Interface edits in a minibinder against a DUF4939 domain-containing protein

The binder covers a surface of helices and adjoining loops on the DUF4939 domain-containing protein from Austropuccinia psidii MF-1, where aromatic and aliphatic side chains lie among charged residues and exposed backbone. The starting design, a 94-residue minibinder, meets this surface with its second and third helices. All structures and binding effects described here are computed predictions, not experimental findings.

Target sequence: MGQLTQAVSPRDTSKSPAFKTTSMKAPDSFDGTKAYKLGGFIQSCQLIFHNDPESFFSDRKKVLYSNSFLTGRAGKWIEPYLSNISNKDPSSLLNNWQLFETQLFTLFGNPNGVRKAEQE

Starting binder sequence: SSKFSIKKILSKFEIRALKAMVKRMEKADDDDDLARQIKRIIVFLLVLLEDDEDDDDNKEDRKKIIKYLKKVQKLLKKGDPEKAKEKLMKLVFN

This is the structural model for those sequences.
């Protein structure tokens, strides 16, 4: 018992742009120890969100998806928020992509990068 | 038997995320780490299941999966993460 079966494509891609499906790789895990990797991690998540807007319409789904690839220090940082998953308040980072992204950069990233994004 | 398939509800990207989380769960070092990994999978699935009032085709399956996941949560609260893992794997690989 170690495989999910996907022998036949359950979605017909002949209608849609096949070129966009080439980036179907999941993001690499981010453990919070190498700040220079955070930008690439966020970019990988964002590309997936843009490729499947029906699944990722909600900030809550975006944050939970990205959380699934947080390990190590970063994974431990988010654990208290996961304990309060029933909280649907937009002021909670679980329901607010921008807050989630900003906190990640503040805690594990390059401070100059966060400051520049806020000026744009 | 009544089979419910999570692939009807999850996108390709979400299935890949689930696979990655299951892989980490299988590498858990101890019961505390195992419980943490299972909790992350349950939270991921519960959020993905809560959102689609318009998905009438899968409505009963979603209810069954949610009820199943709540049973897995109870096993974690009772301190039995190995049994919780067994039940979760049946859902994921069924």
């Amino acid at each position: 018992m170690g495989q999910l079966t996907q022998a036949v494509s359950p979605r017909d891609t002949s209608k849609s742009p096949a070129f966009k499906t080439t980036s179907m790789k999941a993001p690499d895990s981010f453990d919070g120890t190498k700040a220079y990797k955070l930008g690439g991690f966020i970019q990988s998540c964002q590309l997936i969100f843009h490729n499947d807007p029906e699944s990722f319409f909600s900030d809550r789904k975006k944050v939970l998806y990205s959380n699934s690839f947080l390990t190590g220090r970063a994974g431990k940082w988010i654990e208290p928020y996961l304990s309060n998953i029933s909280n649907k308040d937009p002021s909670s980072l679980l329901n607010n992509w921008q807050l989630f992204e900003t906190q990640l950069f503040t805690l594990f990233g390059n401070p100059n990068g966060v400051r520049k994004a806020e000026q744009e | 038997s009544s089979k419910f398939s999570i692939k009807k509800i999850l996108s390709k990207f979400e299935i890949r995320a689930l696979k990655a989380m299951v892989k980490r769960m299988e590498k858990a070092d101890d019961d505390d780490d195992l419980a943490r990994q299972i909790k992350r999978i349950i939270v991921f699935l519960l959020v993905l299941l809560e959102d689609d009032e318009d998905d009438d085709d899968n409505k009963e399956d979603r209810k069954k999966i949610i009820k199943y996941l709540k049973k897995v949560q109870k096993l974690l609260k009772k301190g039995d993460p190995e049994k919780a893992k067994e039940k979760l794997m049946k859902l994921v690989f069924n």

Each mutant is made from the best design so far, called the incumbent, and is compared with it. Target residues are labelled as such, and all others belong to the binder.

The first mutant combines R40Q and F93W. R40, in helix 3, hydrogen-bonds to target N67 and the backbone of target N67, L70 and G75, and rests on target L82. Loop residue F93 has no steady target contact. The pair is predicted to be a heavy loss for binding, and the incumbent stays. No reliable pose emerges. Glutamine is plausibly too short to replace the arginine's bonds, although the two edits are not separated.

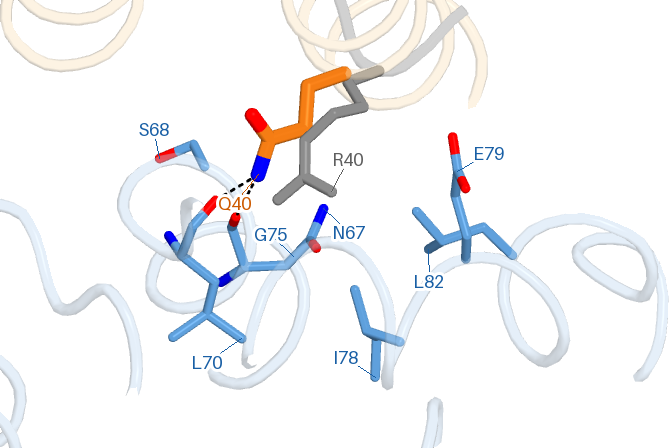
R40Q near target N67, L70, G75 and L82, with the old side chain in gray, the new one in orange and target residues in blue. These views use one predicted model apiece and draw its polar contacts as dashes; the text counts only contacts that most of the models share.

M21E places a charge in helix 2, where methionine lies against target S68. Predicted binding trails that of the incumbent. E21 keeps the contact and adds a hydrogen bond to that serine, while F44 loses its packing there. The new bond may not repay the cost of partly burying a carboxylate.

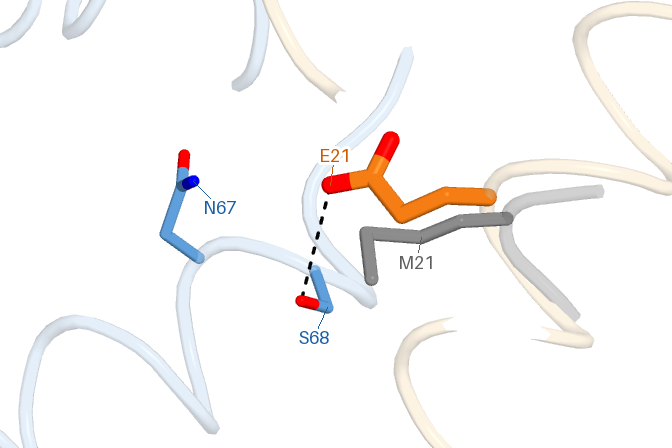
M21E beside target N67 and S68.

The next mutant pairs V47D with the loop edit F93M. V47, in helix 3, sits against target R60, L64 and I85. The modelled complex is likely far looser than the incumbent's, and the binder cannot be placed with confidence. A charge facing leucine and isoleucine is the probable cause, though F93M may contribute.

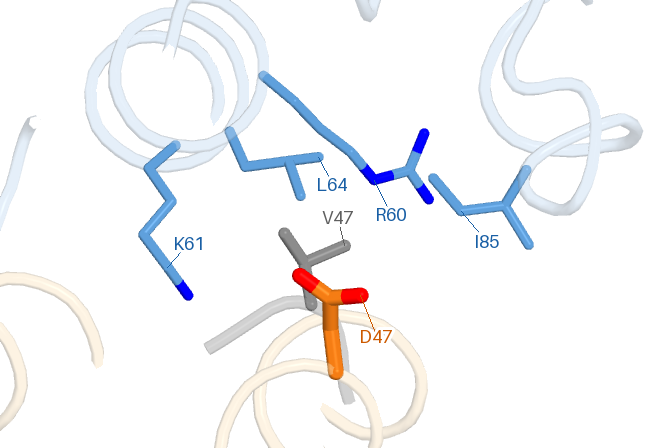
V47D with target R60, K61, L64 and I85.

R24N shortens a helix 2 arginine that hydrogen-bonds to target S29 and the backbone of target S68, and leans on target T71. The mutant is predicted to bind much less tightly. N24 only grazes target T71 and makes neither bond, which suggests that it lacks the necessary reach.

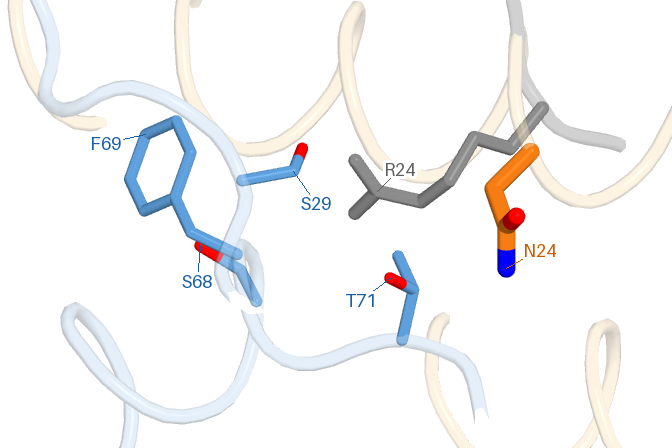
R24N with target S29, S68 and T71.

V47I adds a carbon to the valine that meets target R60, L64 and I85. Checked computationally, it looks like an upgrade, and it becomes the incumbent. I47 keeps the same partners, and neighbouring L46 now touches target I85. A slightly larger branched hydrocarbon probably fills this patch better.

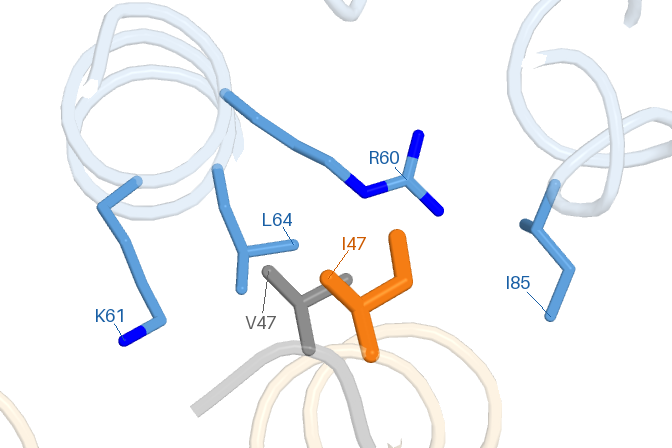
V47I among target R60, L64 and I85.

R24N is next made in the I47 background, where R24 bonds to the backbone of target S68 and contacts target T71. Following this edit, the binder is expected to bind far more weakly. N24 retains the threonine contact without the hydrogen bond. I47 and E50 also lose target R60, and F13 loses target M24. The missing backbone bond is common to both R24N mutants and is the likely cause.

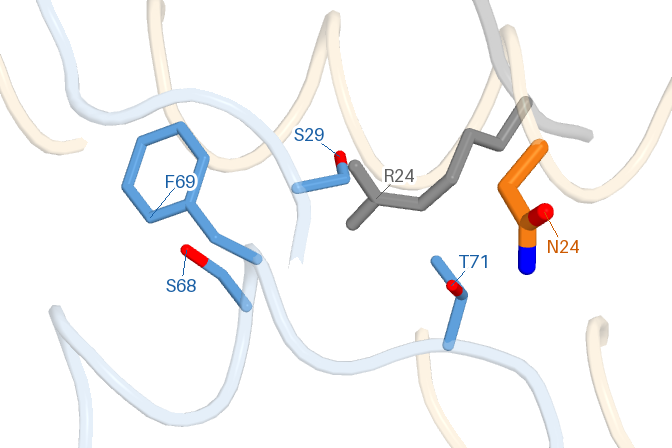
R24N near target S29, S68, F69 and T71.

E50I replaces a helix 3 glutamate that forms salt bridges with target R60 and K88. The prediction is neutral for binding, and the edit is not kept. I50 only brushes target I85, and I47 loses target R60, but D51 takes over both salt bridges. The adjacent acid appears to compensate.

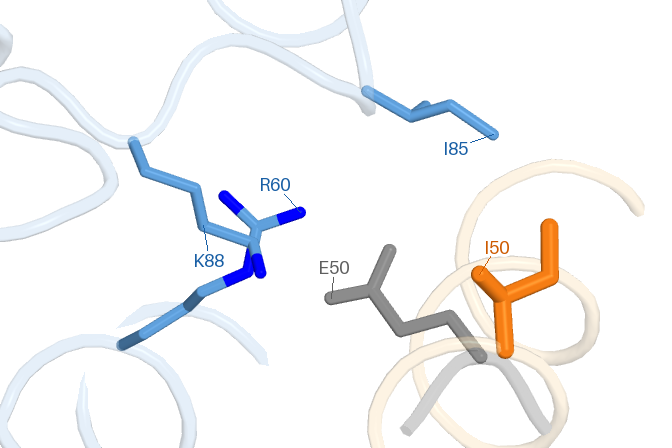
E50I with target R60, I85 and K88.

K7E, S11D and F13Y are made together. K7, in helix 1, has no steady contact, and loop residue S11 just reaches target D52 and S55. F13, in helix 2, nestles among target M24, I48, D52, F56 and Y65. Predicted binding surpasses that of the incumbent, and all three edits are carried forward. D11 forms a salt bridge with target K61, while E7 makes no lasting contact. Y13 keeps most of the ring's packing, trades target M24 for target S55, and hydrogen-bonds to target D52. Either new polar interaction could explain the gain, but no edit is isolated.

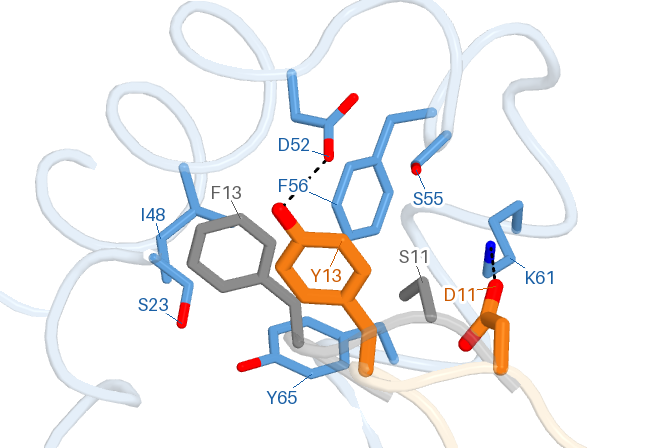
F13Y and S11D with target I48, D52, S55, F56, K61 and Y65.

Y13W enlarges the ring that bonds to target D52 and lies among target I48, S55, F56 and Y65. The mutant is computed to bind much less tightly. W13 keeps the hydrogen bond and most of the same neighbours, so the contacts do not explain the loss. The indole may fit the site only with strain.

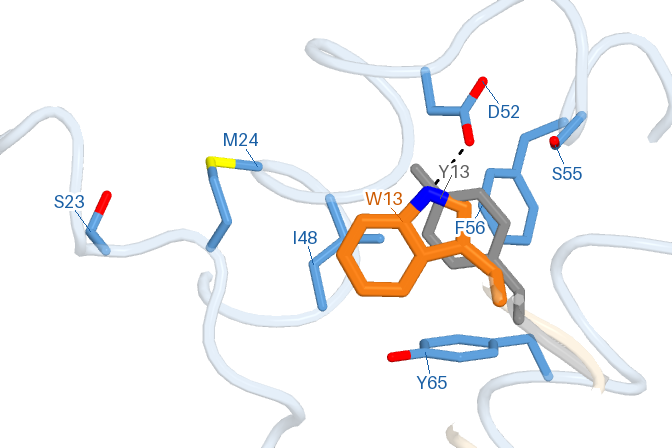
Y13W among target M24, I48, D52, F56 and Y65.

R40Y replaces the arginine that now bonds to target N67 and the backbone of target N67 and L70, and lies along target E79. In the model it looks like a large downgrade. Y40 rests against target E79 and L82 but makes none of those bonds. Packing apparently cannot substitute for the hydrogen-bond donors of a guanidinium group.

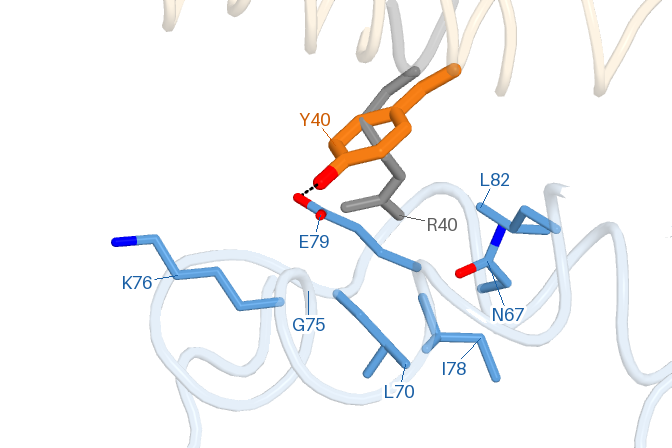
R40Y with target N67, L70, E79 and L82.

Another mutant combines D11E, V43F and I47F. D11 pairs with target K61, while in helix 3 V43 touches target L82 and I47 touches target L64 and N87. With these edits, the binder is predicted to bind far more weakly, and it has no dependable pose. Two phenyl rings a helical turn apart may overcrowd the interface, although the loss cannot be assigned to any one edit.

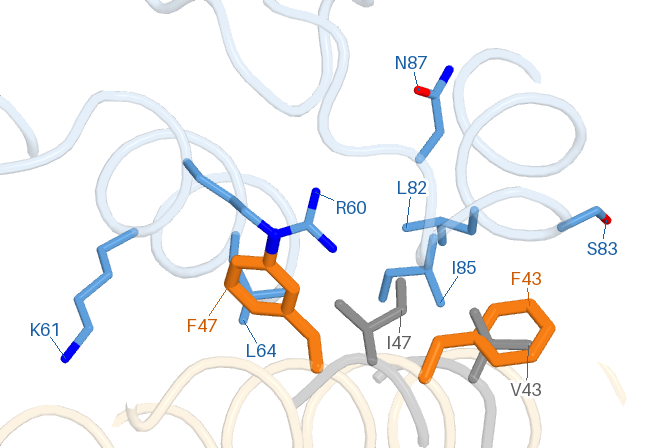
I47F and V43F with target L64, L82, I85 and N87.

M21L is paired with D55E. M21 contacts target S68, and D55 lies in a loop with no steady partner on the target. The predicted effect on binding is neutral, so the incumbent stands. L21 preserves the serine contact and E55 stays unengaged, consistent with a largely unchanged interface.

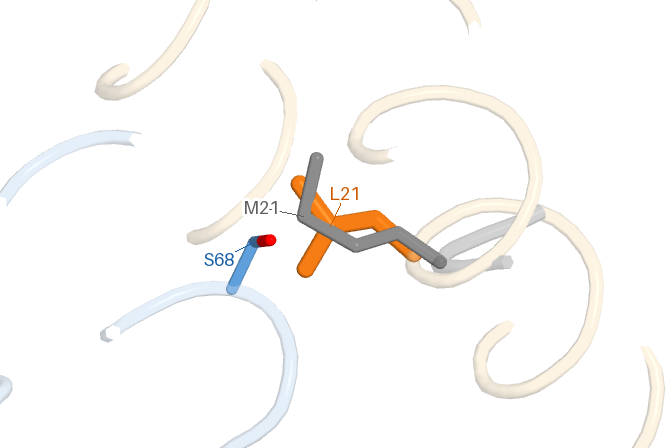
M21L beside target S68.

E14R and F44H alter both interface helices. E14 rests on target K61, and F44 lightly touches target L64 and S68. The modelled complex is likely much looser than the incumbent's. H44 gains a hydrogen bond to target N67 and R14 meets target F56, but the arginine's charge lies close to target K61, whose salt bridge with D11 disappears. Repulsion is a reasonable explanation, with the histidine's share unresolved.

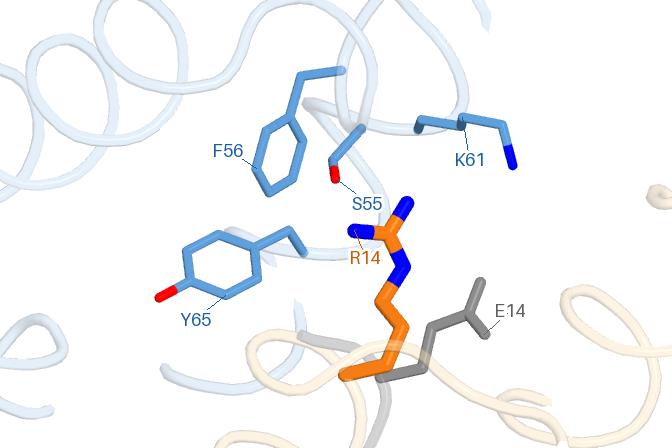
E14R near target F56 and K61.

I9L and R16Q come together. I9, in helix 1, has no steady contact. R16, in helix 2, bonds to the backbone of target M24 and touches target A26. This mutant is predicted to bind more tightly and becomes the incumbent. Q16 keeps both interactions, adds packing on target T22 and hydrogen-bonds to target Y65. L9 stays off the target, but the L10 backbone now bonds to target K20, and K12 settles against target K20 and T22. Glutamine may let this stretch of the target lie closer, though I9L could help indirectly.

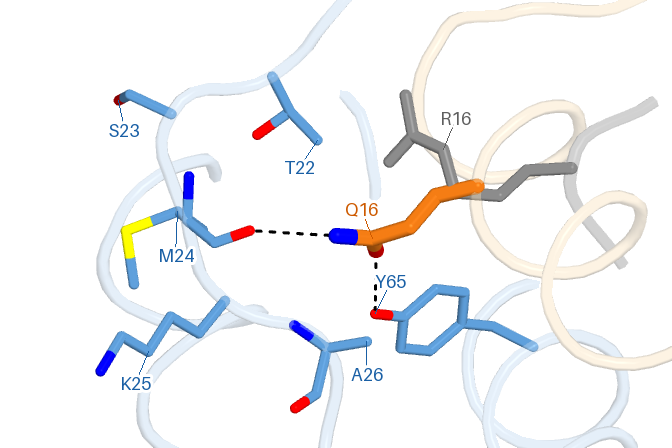
R16Q with target T22, M24, A26 and Y65.

M21L is now made alone, with M21 still against target S68. Checked computationally, it looks like a downgrade. L21 keeps that contact, but L10 loses its bond to target K20 and K12 leaves target K20 and T21. The local contact does not explain the result. Because leucine is tolerated alongside D55E in the earlier background, its cost may depend on these more recently formed interactions.

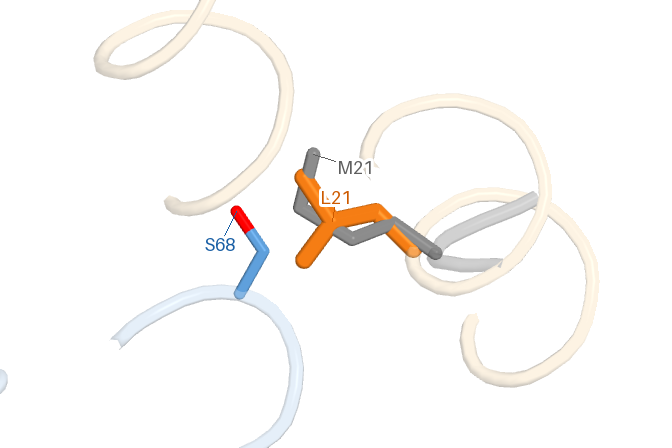
M21L next to target S68.

V43I, L48V and K77E form the next mutant. V43 contacts target L82, L48 in helix 3 skims target L64, and K77 in helix 4 has no steady contact. Following these edits, the binder is expected to bind about as strongly as before, and none is kept. Each position retains its contact pattern, which suggests some tolerance for modest aliphatic exchanges at 43 and 48.

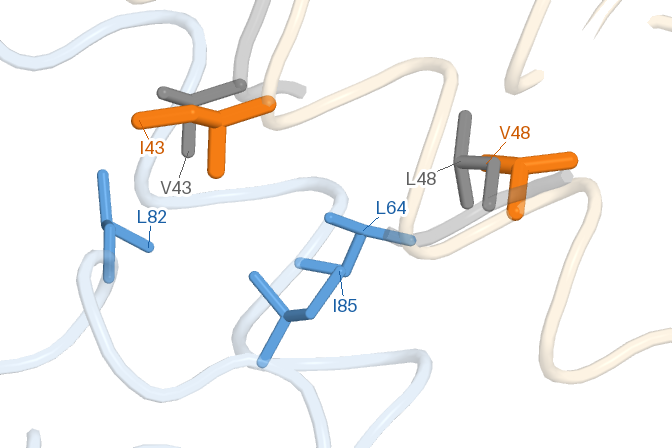
V43I and L48V with target L64, L82 and I85.

K3G, M21L and Q73L are combined. Of the old residues, only M21 steadily touches the target, at its S68. K3 lies in a loop and Q73 in helix 4. The combination is a predicted loss for binding. L21 still meets the serine and G3 and L73 remain unengaged, but L10 and K12 again lose target K20. The resemblance to M21L alone points to the leucine, without excluding the other edits.

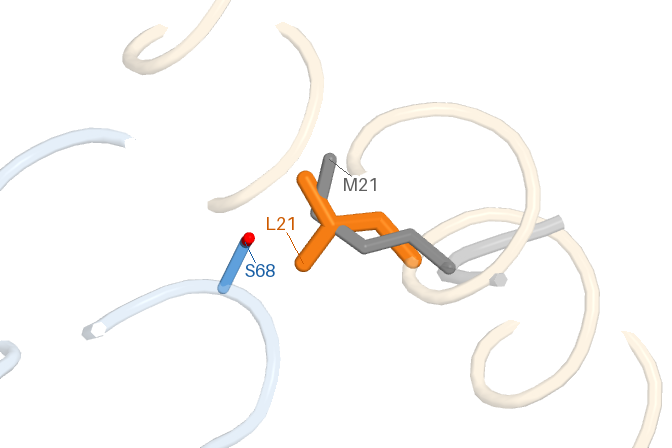
M21L and target S68.

E7G, L10V and R24K are made together. E7 and loop residue L10 bond through their backbones to target K20, while R24 bonds to the backbone of target S68 and touches target T71. Predicted binding falls far behind that of the incumbent. G7 and V10 keep their bonds, whereas K24 keeps only the threonine contact. The lost bond echoes R24N and suggests that positive charge alone is insufficient, although glycine might also destabilise helix 1.

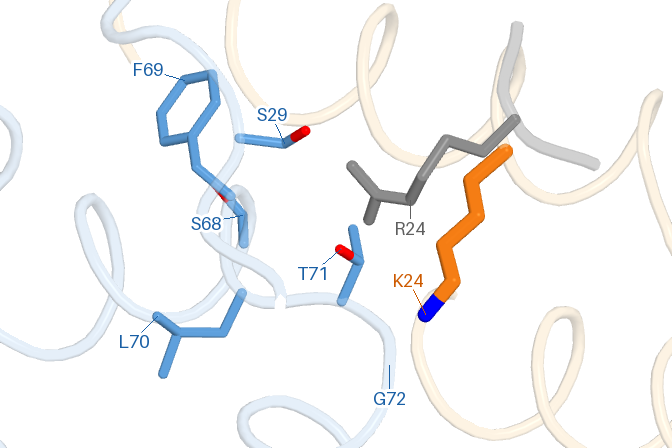
R24K with target S29, S68 and T71.

Y13G removes the ring that bonds to target D52 and packs among target T22, I48, S55, F56 and Y65. The modelled complex is likely looser than the incumbent's. G13 makes only glancing contacts, the pose shifts, and L10 and K12 lose target K20. The emptied site probably accounts for the loss, which is smaller than that from tryptophan in the earlier background.

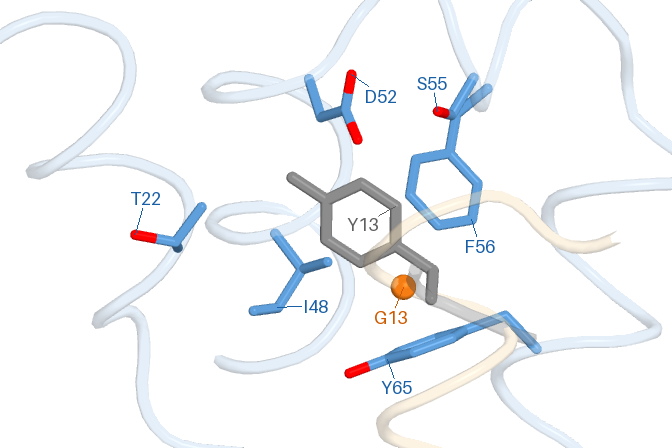
Y13G among target T22, I48, D52, F56 and Y65.

The best design overall is the incumbent established by I9L and R16Q, which also carries K7E, S11D, F13Y and V47I. It is predicted to bind far better than the starting design, and its interface is modelled with confidence.

Final binder sequence: SSKFSIEKLLDKYEIQALKAMVKRMEKADDDDDLARQIKRIIVFLLILLEDDEDDDDNKEDRKKIIKYLKKVQKLLKKGDPEKAKEKLMKLVFN

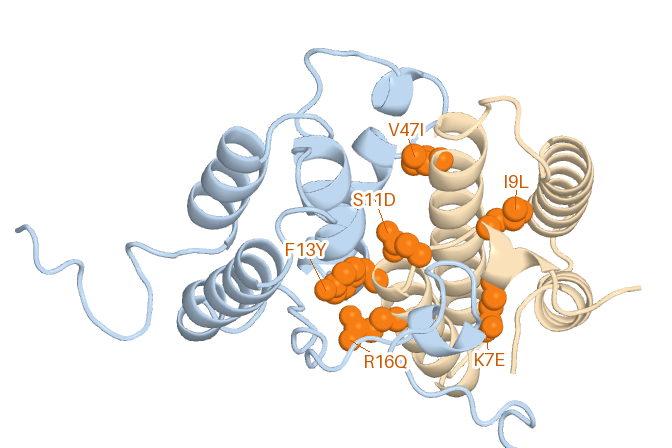
The whole final complex, with the target in pale blue, the binder in pale orange and side chains that differ from the start as orange spheres.

The predictions favor arginines at binder positions 24 and 40, where long hydrogen-bond donors reach the backbone of target N67, S68 and L70. They favor tyrosine at 13, packed among target I48, F56 and Y65 and bonded to target D52, together with aspartate at 11 facing target K61 and glutamine at 16 linking target M24 and Y65. The gains for these three come from combined edits, so their individual shares are uncertain. Along helix 3, the preferred residues are isoleucine at 47 and valine or isoleucine at 43, covering target L64 and L82. An acid at 50 or 51 appears sufficient to engage target R60 and K88.

The predictions disfavor replacing either arginine, placing tryptophan or glycine at 13, and exchanging M21 for glutamate or, in the final background, leucine. Combined mutants also argue against positive charge at 14 beside target K61, an acid at 47, and bulky rings at both 43 and 47.